Mutating a minibinder against a Rhizobium DUF411 domain-containing protein

Target, a DUF411 domain-containing protein from Rhizobium: MWLNPNGRKDEHAASSFYVPVTGVVAFVARSSTASQVRMDIYKDPDCGCRGAWAAVMVDSDFNVVVRAEDFIAIKVKLGIPEKMQGCHTAVVGDYFFEGHVPLGAVERLLNEKSAIAGLAVPGMPRGSLGMGDDPTAAFEVYSLNRPDMEPSLYMRMGS

Starting minibinder, 65 residues: PTAEEIIERVEALMEDARTKPMDSHERMLVLVRLERLKVAAEDDPDLYEWVDENYQEAMRHFRAQ

Co-folded model of the target and the binder:
């Protein structure tokens, strides 16, 4: 289904595959390699986030595709409640990640494969992933599940 | 909702978008609400297109801010 990039089973990360070795493959591989998990990120180009969250996902070896069209439509299609909406929406398989969800929470859900719809960090909390450092910041990550999409606490961040 | 209710809600949202100062989150919510009304109009192509035109106008207005 998808690989945990922190798993030791993949020291060959591109093993067999990657010898190619080629710089050209490196450019293309971010869009198409079998070892990378595809992540579609729907973002408003006018959001103050400036793509920092997306950059963390690229640096974490997701195969990221950024989509500026459908930024609003995806939130409606997924049924994300207004009170849970953040700056952008990421989709991995059947899961969504709404807003500035910490990398640890993303990785946790993808490892657990819990039977939920997705995770959300509403708004743009100071100190959340991609919003700069703030040692006083604290915020919650919520899980959402169909049909009700009622928020449940998934993880607390900060002090 | 009826077509008349959809039209009234779109017109109220557009009036708010044009006349009220809004932060980025409030602007996003206007667009989300317009998108929902567009989906609600999906079986009426003329209404659907009209709601979509208003959605695009709101987007242009917010980006000009």
């Amino acid at each position: 289904m998808w690989l945990n990039p922190n798993g030791r089973k993949d020291e060959h990360a591109a093993s067999s595959f990657y010898v190619p070795v080629t710089g050209v493959v490196a450019f293309v591989a971010r869009s198409s390699t079998a070892s990378q998990v595809r992540m579609d990120i729907y973002k408003d180009p006018d959001c103050g986030c400036r793509g920092a969250w997306a950059a963390v996902m690229v640096d974490s070896d997701f195969n990221v595709v950024v989509r500026a069209e459908d930024f609003i439509a995806i939130k409606v299609k997924l049924g994300i409640p207004e009170k849970m909406q953040g700056c952008h929406t990421a989709v991995v398989g059947d899961y969504f990640f709404e807003g500035h969800v910490p990398l640890g929470a993303v990785e946790r859900l993808l490892n657990e494969k819990s039977a939920i719809a997705g995770l959300a960090v509403p708004g743009m909390p100071r100190g959340s992933l991609g919003m700069g450092d703030d040692p006083t910041a604290a915020f919650e990550v919520y899980s959402l599940n169909r049909p009700d999409m009622e928020p449940s606490l998934y993880m607390r961040m900060g002090s | 909702p009826t077509a008349e209710e959809i039209i009234e809600r779109v017109e109220a949202l557009m009036e708010d978008a044009r006349t009220k100062p809004m932060d980025s989150h409030e602007r996003m919510l206007v667009l989300v609400r317009l998108e929902r009304l567009k989906v609600a109009a999906e079986d009426d192509p003329d209404l659907y297109e009209w709601v979509d035109e208003n959605y695009q106008e709101a987007m242009r207005h917010f980006r000009a801010q």

The site on the target combines a helix bearing Phe71, Ile72, Ala73, Lys75 and Val76 with neighboring loops. The binder meets it mainly through helix 2. Binder Met28 lies against target Lys75, binder Leu31, Val32 and Glu35 gather around target Ile72, and binder Arg33 and Arg36 form salt bridges with target Glu82. From helix 3, Tyr55 touches target Ile72 and Arg63 pairs with target Asp44 and Asp46. All structures and binding changes here are computed, and none has been checked by measurement.

Round 1 is R33A/R36N. Next to the starting design, this variant is predicted to bind far worse. Both mutations remove a positive charge that faced target Glu82, and the variant cannot be placed reliably on the target. The salt bridges probably help anchor the binder, but this pair cannot show which arginine matters more.

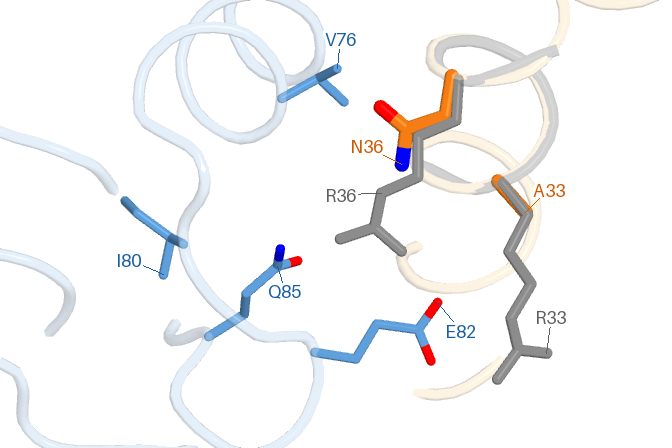
R33A/R36N laid onto the earlier pose, with old side chains in gray, new ones in orange, and target Val76, Ile80, Glu82 and Gln85 in blue. Only one of the repeated predictions is pictured each time, with dashes for its possible hydrogen bonds; the text counts only contacts that most of the models share.

Round 2 is L29F/R63Y. Judged against the starting design, its modeled hold on the target is looser. Binder Phe29 touches target Glu82 as the leucine did. Binder Tyr63 lies against target Asp44 and Asp46 and hydrogen-bonds to Asp44, but the salt bridges are gone. A neutral ring may suit this acidic loop less well, though either mutation could be responsible.

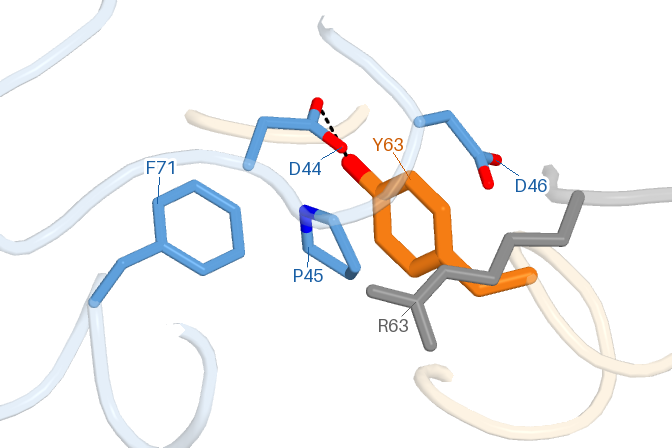
R63Y with target Asp44, Pro45, Asp46 and Phe71.

In round 3, modeling suggests that with H25Y the binder gains affinity. On helix 2, His25 only grazed target Gln85. The tyrosine hydrogen-bonds to that residue's backbone and rests against target Gln85, Gly86, Gly123 and Met124. Glycines leave the backbone accessible, and the longer aromatic side chain plausibly covers it better. The H25Y variant becomes the working design.

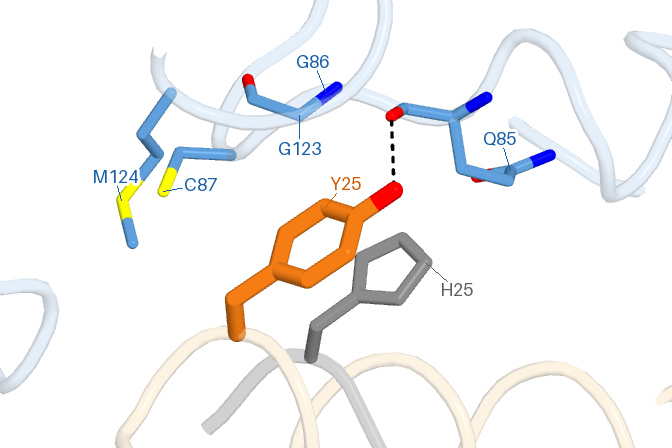
H25Y with target Gln85, Gly86, Gly123 and Met124.

For round 4, consider M28Y, which is expected to worsen binding greatly. Binder Met28 touched target Lys75, while the tyrosine also reaches Phe71 and Ile72 and hydrogen-bonds to Gln85. However, the binder shifts, and its Tyr25 loses its grip on target Gln85 and Gly86. The ring seems to win its own contacts at a neighbor's expense.

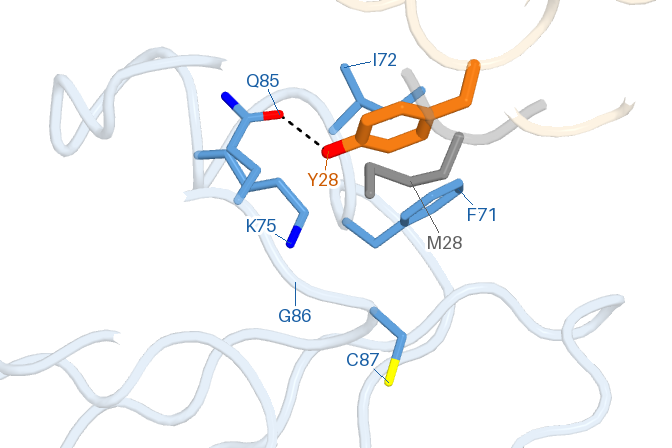
M28Y with target Phe71, Ile72, Lys75 and Gln85.

Applied to the working design in round 5, M28L is predicted to benefit binding. Binder residue 28 trades target Lys75 for Cys87. Elsewhere, binder Arg63 recovers its salt bridge with target Asp44, and binder Tyr25 leaves target Gly86. Leucine is hydrophobic like methionine but shorter and less flexible, so it may settle here more easily. M28L is carried forward.

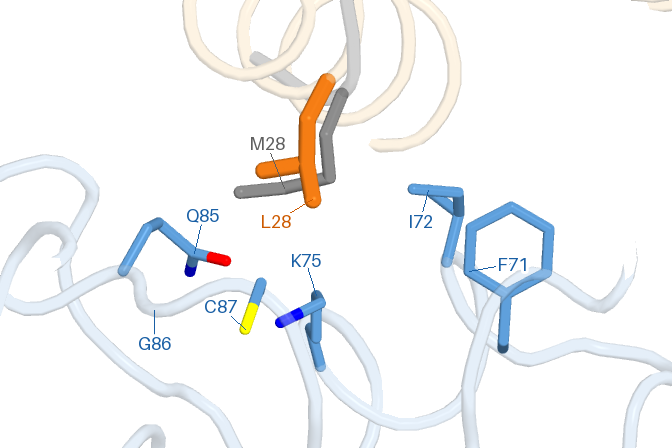
M28L with target Phe71, Lys75 and Cys87.

Round 6 is L31A. Next to the working design, this variant is predicted to bind worse. The alanine still touches target Ile72, but binder Leu28, Met59 and Arg63 lose their respective contacts with target Cys87, Phe71 and Asp44. Leucine's bulk may help seat both contacting helices, and Leu31 stays.

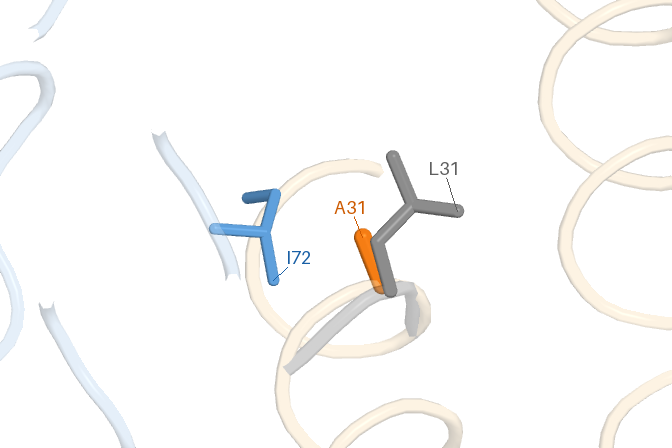
L31A with target Ile72.

Round 7 is R33A alone. Judged against the working design, its computed hold is far looser. Binder Arg33 formed a salt bridge with target Glu82, whereas alanine makes no lasting contact, and binder Met59 also leaves target Phe71. Arg36 is still on the binder, so it apparently cannot make up for the missing charge pair.

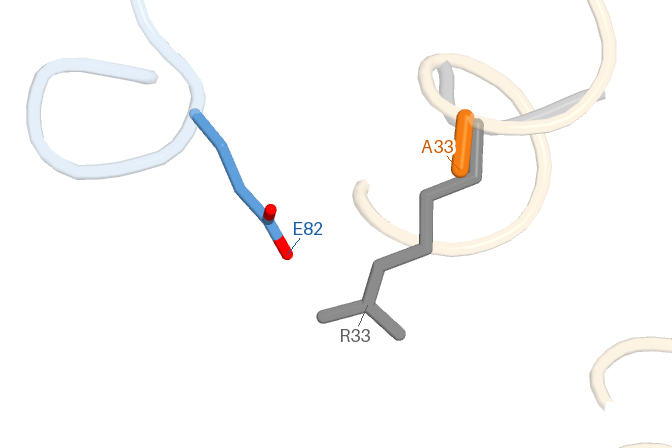
R33A with target Glu82.

In round 8, modeling suggests that with Y25I the binder loses much of its affinity. Binder Tyr25 lay against target Gln85 and Gly123 and bonded to the Gln85 backbone. With isoleucine, no dependable binding arrangement emerges, so there are no new contacts to read. A short, branched side chain is probably a poor substitute for a flat ring on these loops.

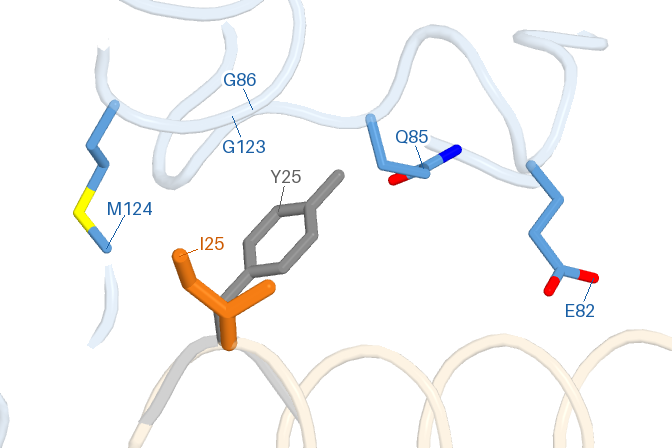
Y25I laid onto the earlier pose, with target Gln85, Gly86, Gly123 and Met124.

For round 9, consider L31W, which is expected to weaken binding sharply. Binder Leu31 sat against target Ile72, and with tryptophan there the binder's placement becomes uncertain. Crowding is a likely cause. Together with the alanine result, this suggests that position 31 needs a side chain of medium size.

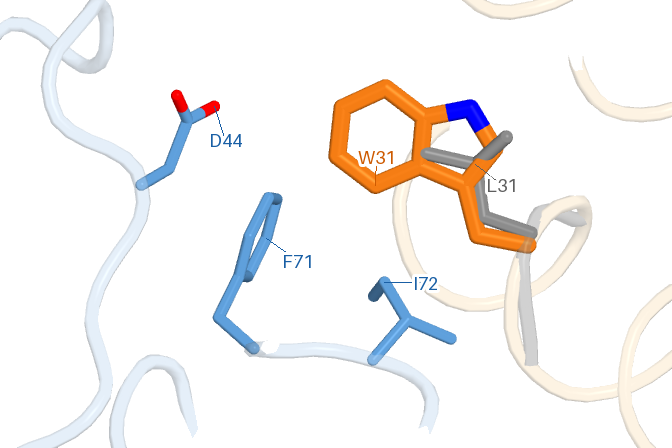
L31W laid onto the earlier pose, with target Asp44, Phe71 and Ile72.

Applied in round 10, L29K/R36K is predicted to be highly detrimental to binding. Binder Leu29 rested on target Gln85, while Lys29 only brushes target Glu82. Binder Lys36 keeps the contact with target Val76 but lacks arginine's hydrogen bond to the Ile80 backbone. Binder Tyr25 also loses target Gln85, and binder Leu28 loses target Cys87. Positive charge near the glutamate seems insufficient by itself, although the two lysines cannot be judged separately.

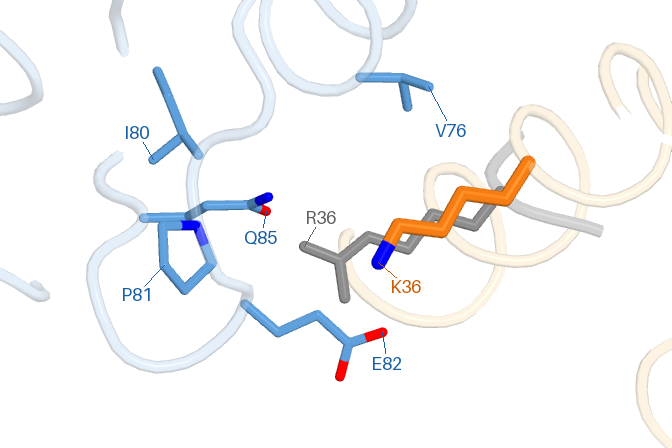
R36K with target Val76, Ile80 and Glu82.

Round 11 is L29K/R33H. Next to the working design, the variant is predicted to bind far worse. It replaces the leucine on target Gln85 and the arginine paired with target Glu82, and no trustworthy complex results. Histidine is shorter than arginine and mostly uncharged, so the loss fits round 7, but the lysine may contribute too.

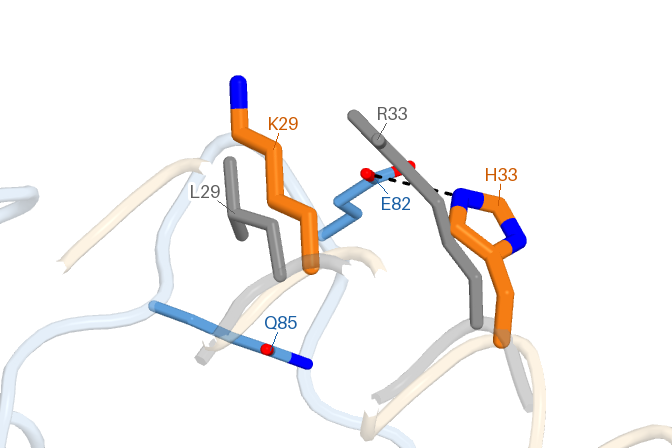
L29K/R33H with target Glu82 and Gln85.

Round 12 is S24W/E35Y. Judged against the working design, its modeled hold is firmer. Binder Ser24 scarcely reached target Met124, whereas tryptophan spreads over Gly86, Cys87, Gly123 and Met124. Further along helix 2, Tyr35 meets target Ile72, Ala73 and Val76 just as glutamate did, but offers this nonpolar patch a ring in place of a charge. Binder Tyr25 gains a hydrogen bond to the target Glu82 backbone and binder Tyr55 gains one to target Asp70, while some packing is lost, including binder Leu28 on target Cys87. Either mutation or both could explain the gain, and both are carried forward.

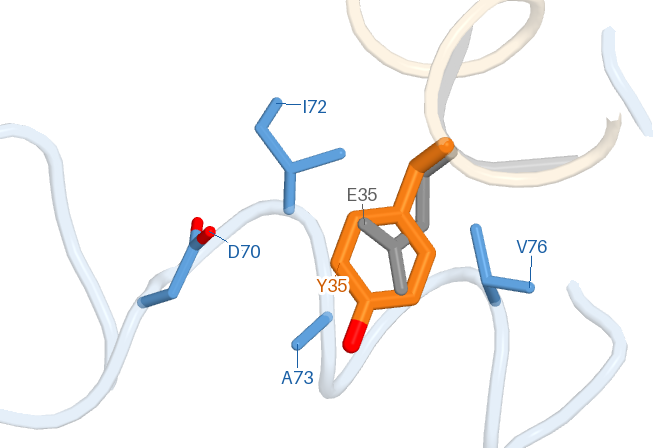
E35Y with target Asp70, Ile72, Ala73 and Val76.

In round 13, modeling suggests that with W24D/V32Y the binder's affinity falls steeply. Binder Asp24 keeps none of tryptophan's loop contacts. Binder residue 32, previously on target Ile72, now lies on Gly86, Cys87 and Met124 and bonds to the Gln85 backbone. The binder has moved, and its Tyr25 and Arg36 lose hydrogen bonds to target Glu82 and Ile80. Covering the loops from another position apparently does not compensate.

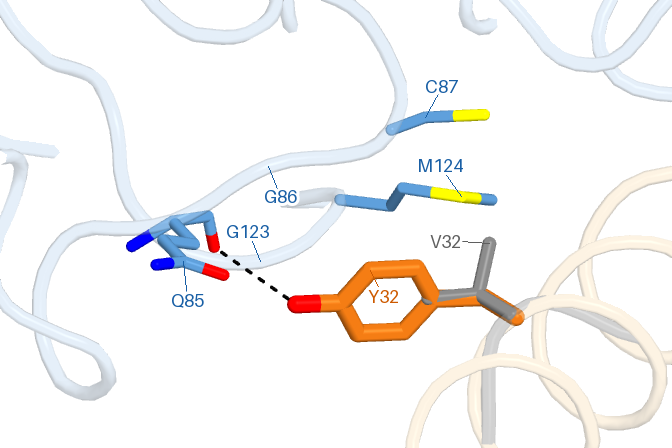
V32Y, with the old binder laid onto the new pose, beside target Gln85, Gly86, Cys87 and Met124.

For round 14, consider L29E, which is expected to make binding much worse. Binder Leu29 lay against target Glu82 and Gln85, and the glutamate puts a negative charge beside Glu82. Repulsion is the likely cause, and it may also be why binder Tyr25 and Arg36 lose their hydrogen bonds to target Gln85 and Ile80.

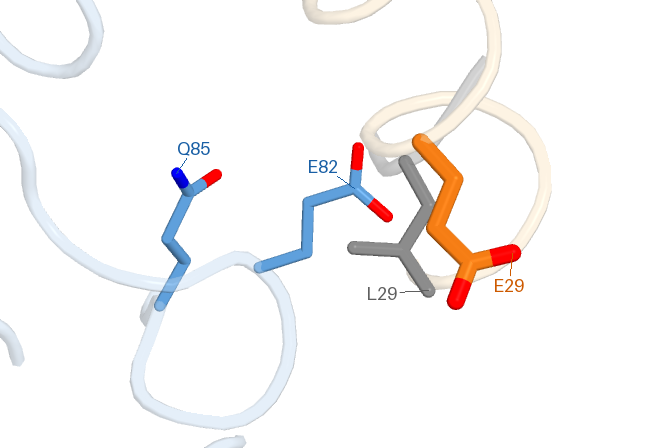
L29E with target Glu82 and Gln85.

Applied in round 15, L31M/R33L is predicted to harm binding severely. Binder Met31 keeps target Ile72 and adds Phe71, but binder Leu33 hardly reaches target Glu82 and cannot pair with its charge. Binder Arg9 takes up a salt bridge with that glutamate, while binder Tyr25 comes away from target Gln85 and Gly123. Round 7 makes the missing arginine the likelier cause, without clearing the methionine.

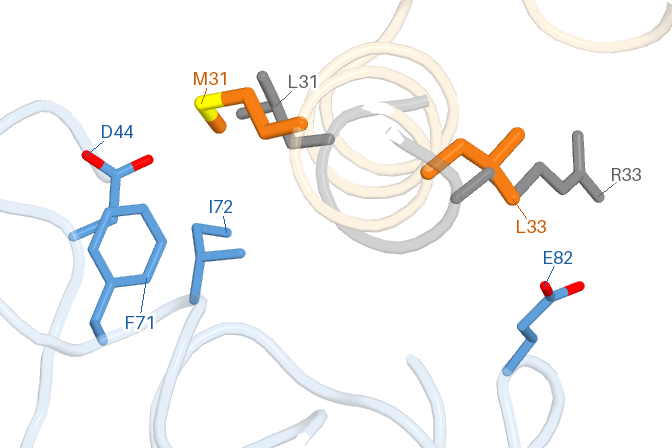
L31M/R33L with target Asp44, Phe71, Ile72 and Glu82.

Round 16 is Y35W. Next to the working design, this variant is predicted to bind worse. Tryptophan keeps tyrosine's contacts with target Ile72, Ala73 and Val76 and adds Asp70, so the contacts do not explain the loss. The binder keeps Tyr35.

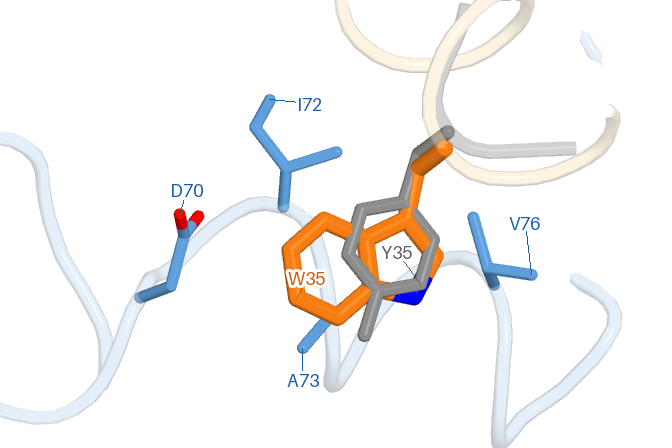
Y35W with target Asp70, Ile72, Ala73 and Val76.

Round 17 is Y25F. Judged against the working design, its computed hold is about the same. Phenylalanine stays on target Gln85 but gives up Gly123 and the hydrogen bonds to the Glu82 and Gln85 backbone. Given the histidine and isoleucine results, the six-membered aromatic ring appears to matter more than the hydroxyl. The working design retains Tyr25.

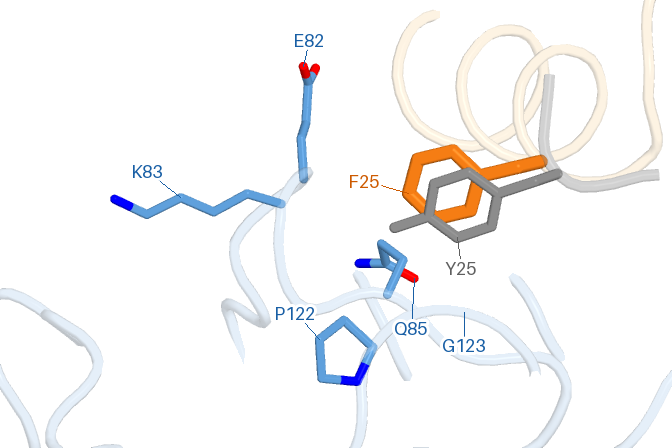
Y25F with target Glu82, Gln85 and Gly123.

In round 18, modeling suggests that with L28D the binder loses a great deal of affinity. Binder Leu28 now lies against target Phe71 and Lys75, and the aspartate instead sits by Phe71 and Ile72. Binder Tyr25 loses its hydrogen bond to target Gln85 and its contact with Gly123, and binder Leu29 also leaves Gln85. Placing a charge against nonpolar side chains is probably costly.

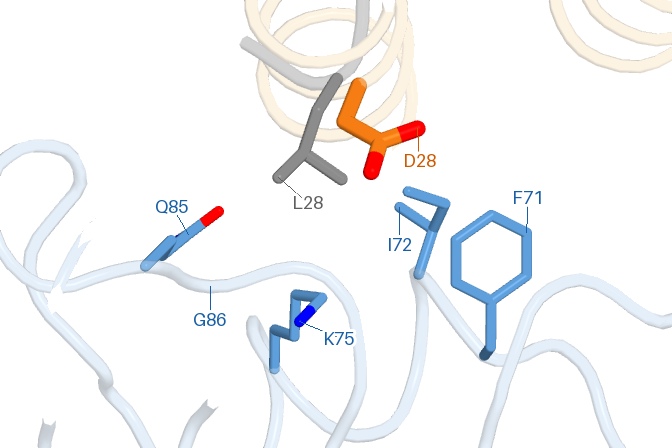
L28D with target Phe71, Ile72, Lys75 and Gln85.

The best design overall is the working design from round 12, S24W/H25Y/M28L/E35Y. It is predicted to bind far better than the start, and its interface is modeled with confidence.

Final sequence: PTAEEIIERVEALMEDARTKPMDWYERLLVLVRLYRLKVAAEDDPDLYEWVDENYQEAMRHFRAQ

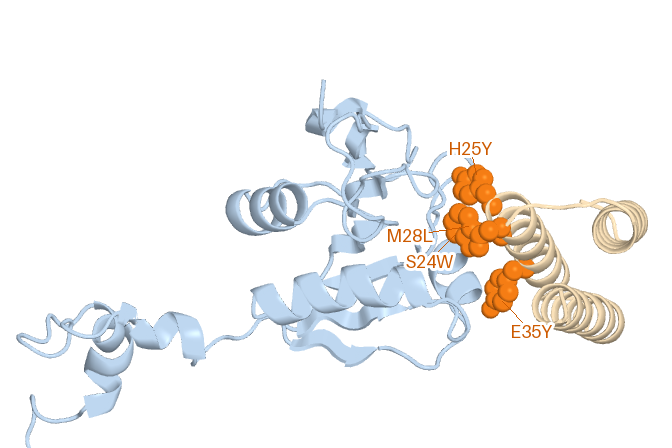
The final complex, with the target in pale blue, the binder in pale orange and the side chains changed by S24W/H25Y/M28L/E35Y as orange spheres.

For this target, the predictions favor a binder helix that combines nonpolar packing with a salt bridge to target Glu82. Binder Arg33 supplies that bridge, and every variant lacking it fares far worse. Binder Arg36 pairs with the same glutamate and binder Arg63 with target Asp44 and Asp46. Both look worth keeping, though neither is mutated alone.

On the target loops around Gln85 and Gly123, the predictions favor tyrosine or phenylalanine at binder position 25, with leucine at 29. Along the target helix, they favor medium-sized hydrophobic side chains, namely binder Leu28 and Leu31, with Val32 and Tyr55 also resting on target Ile72. Binder Trp24 over the loops and Tyr35 over the helix are favored as a pair. The predictions argue against acidic residues at binder positions 28 and 29, large rings at 28 and 31, alanine at 31, isoleucine at 25 and tryptophan at 35.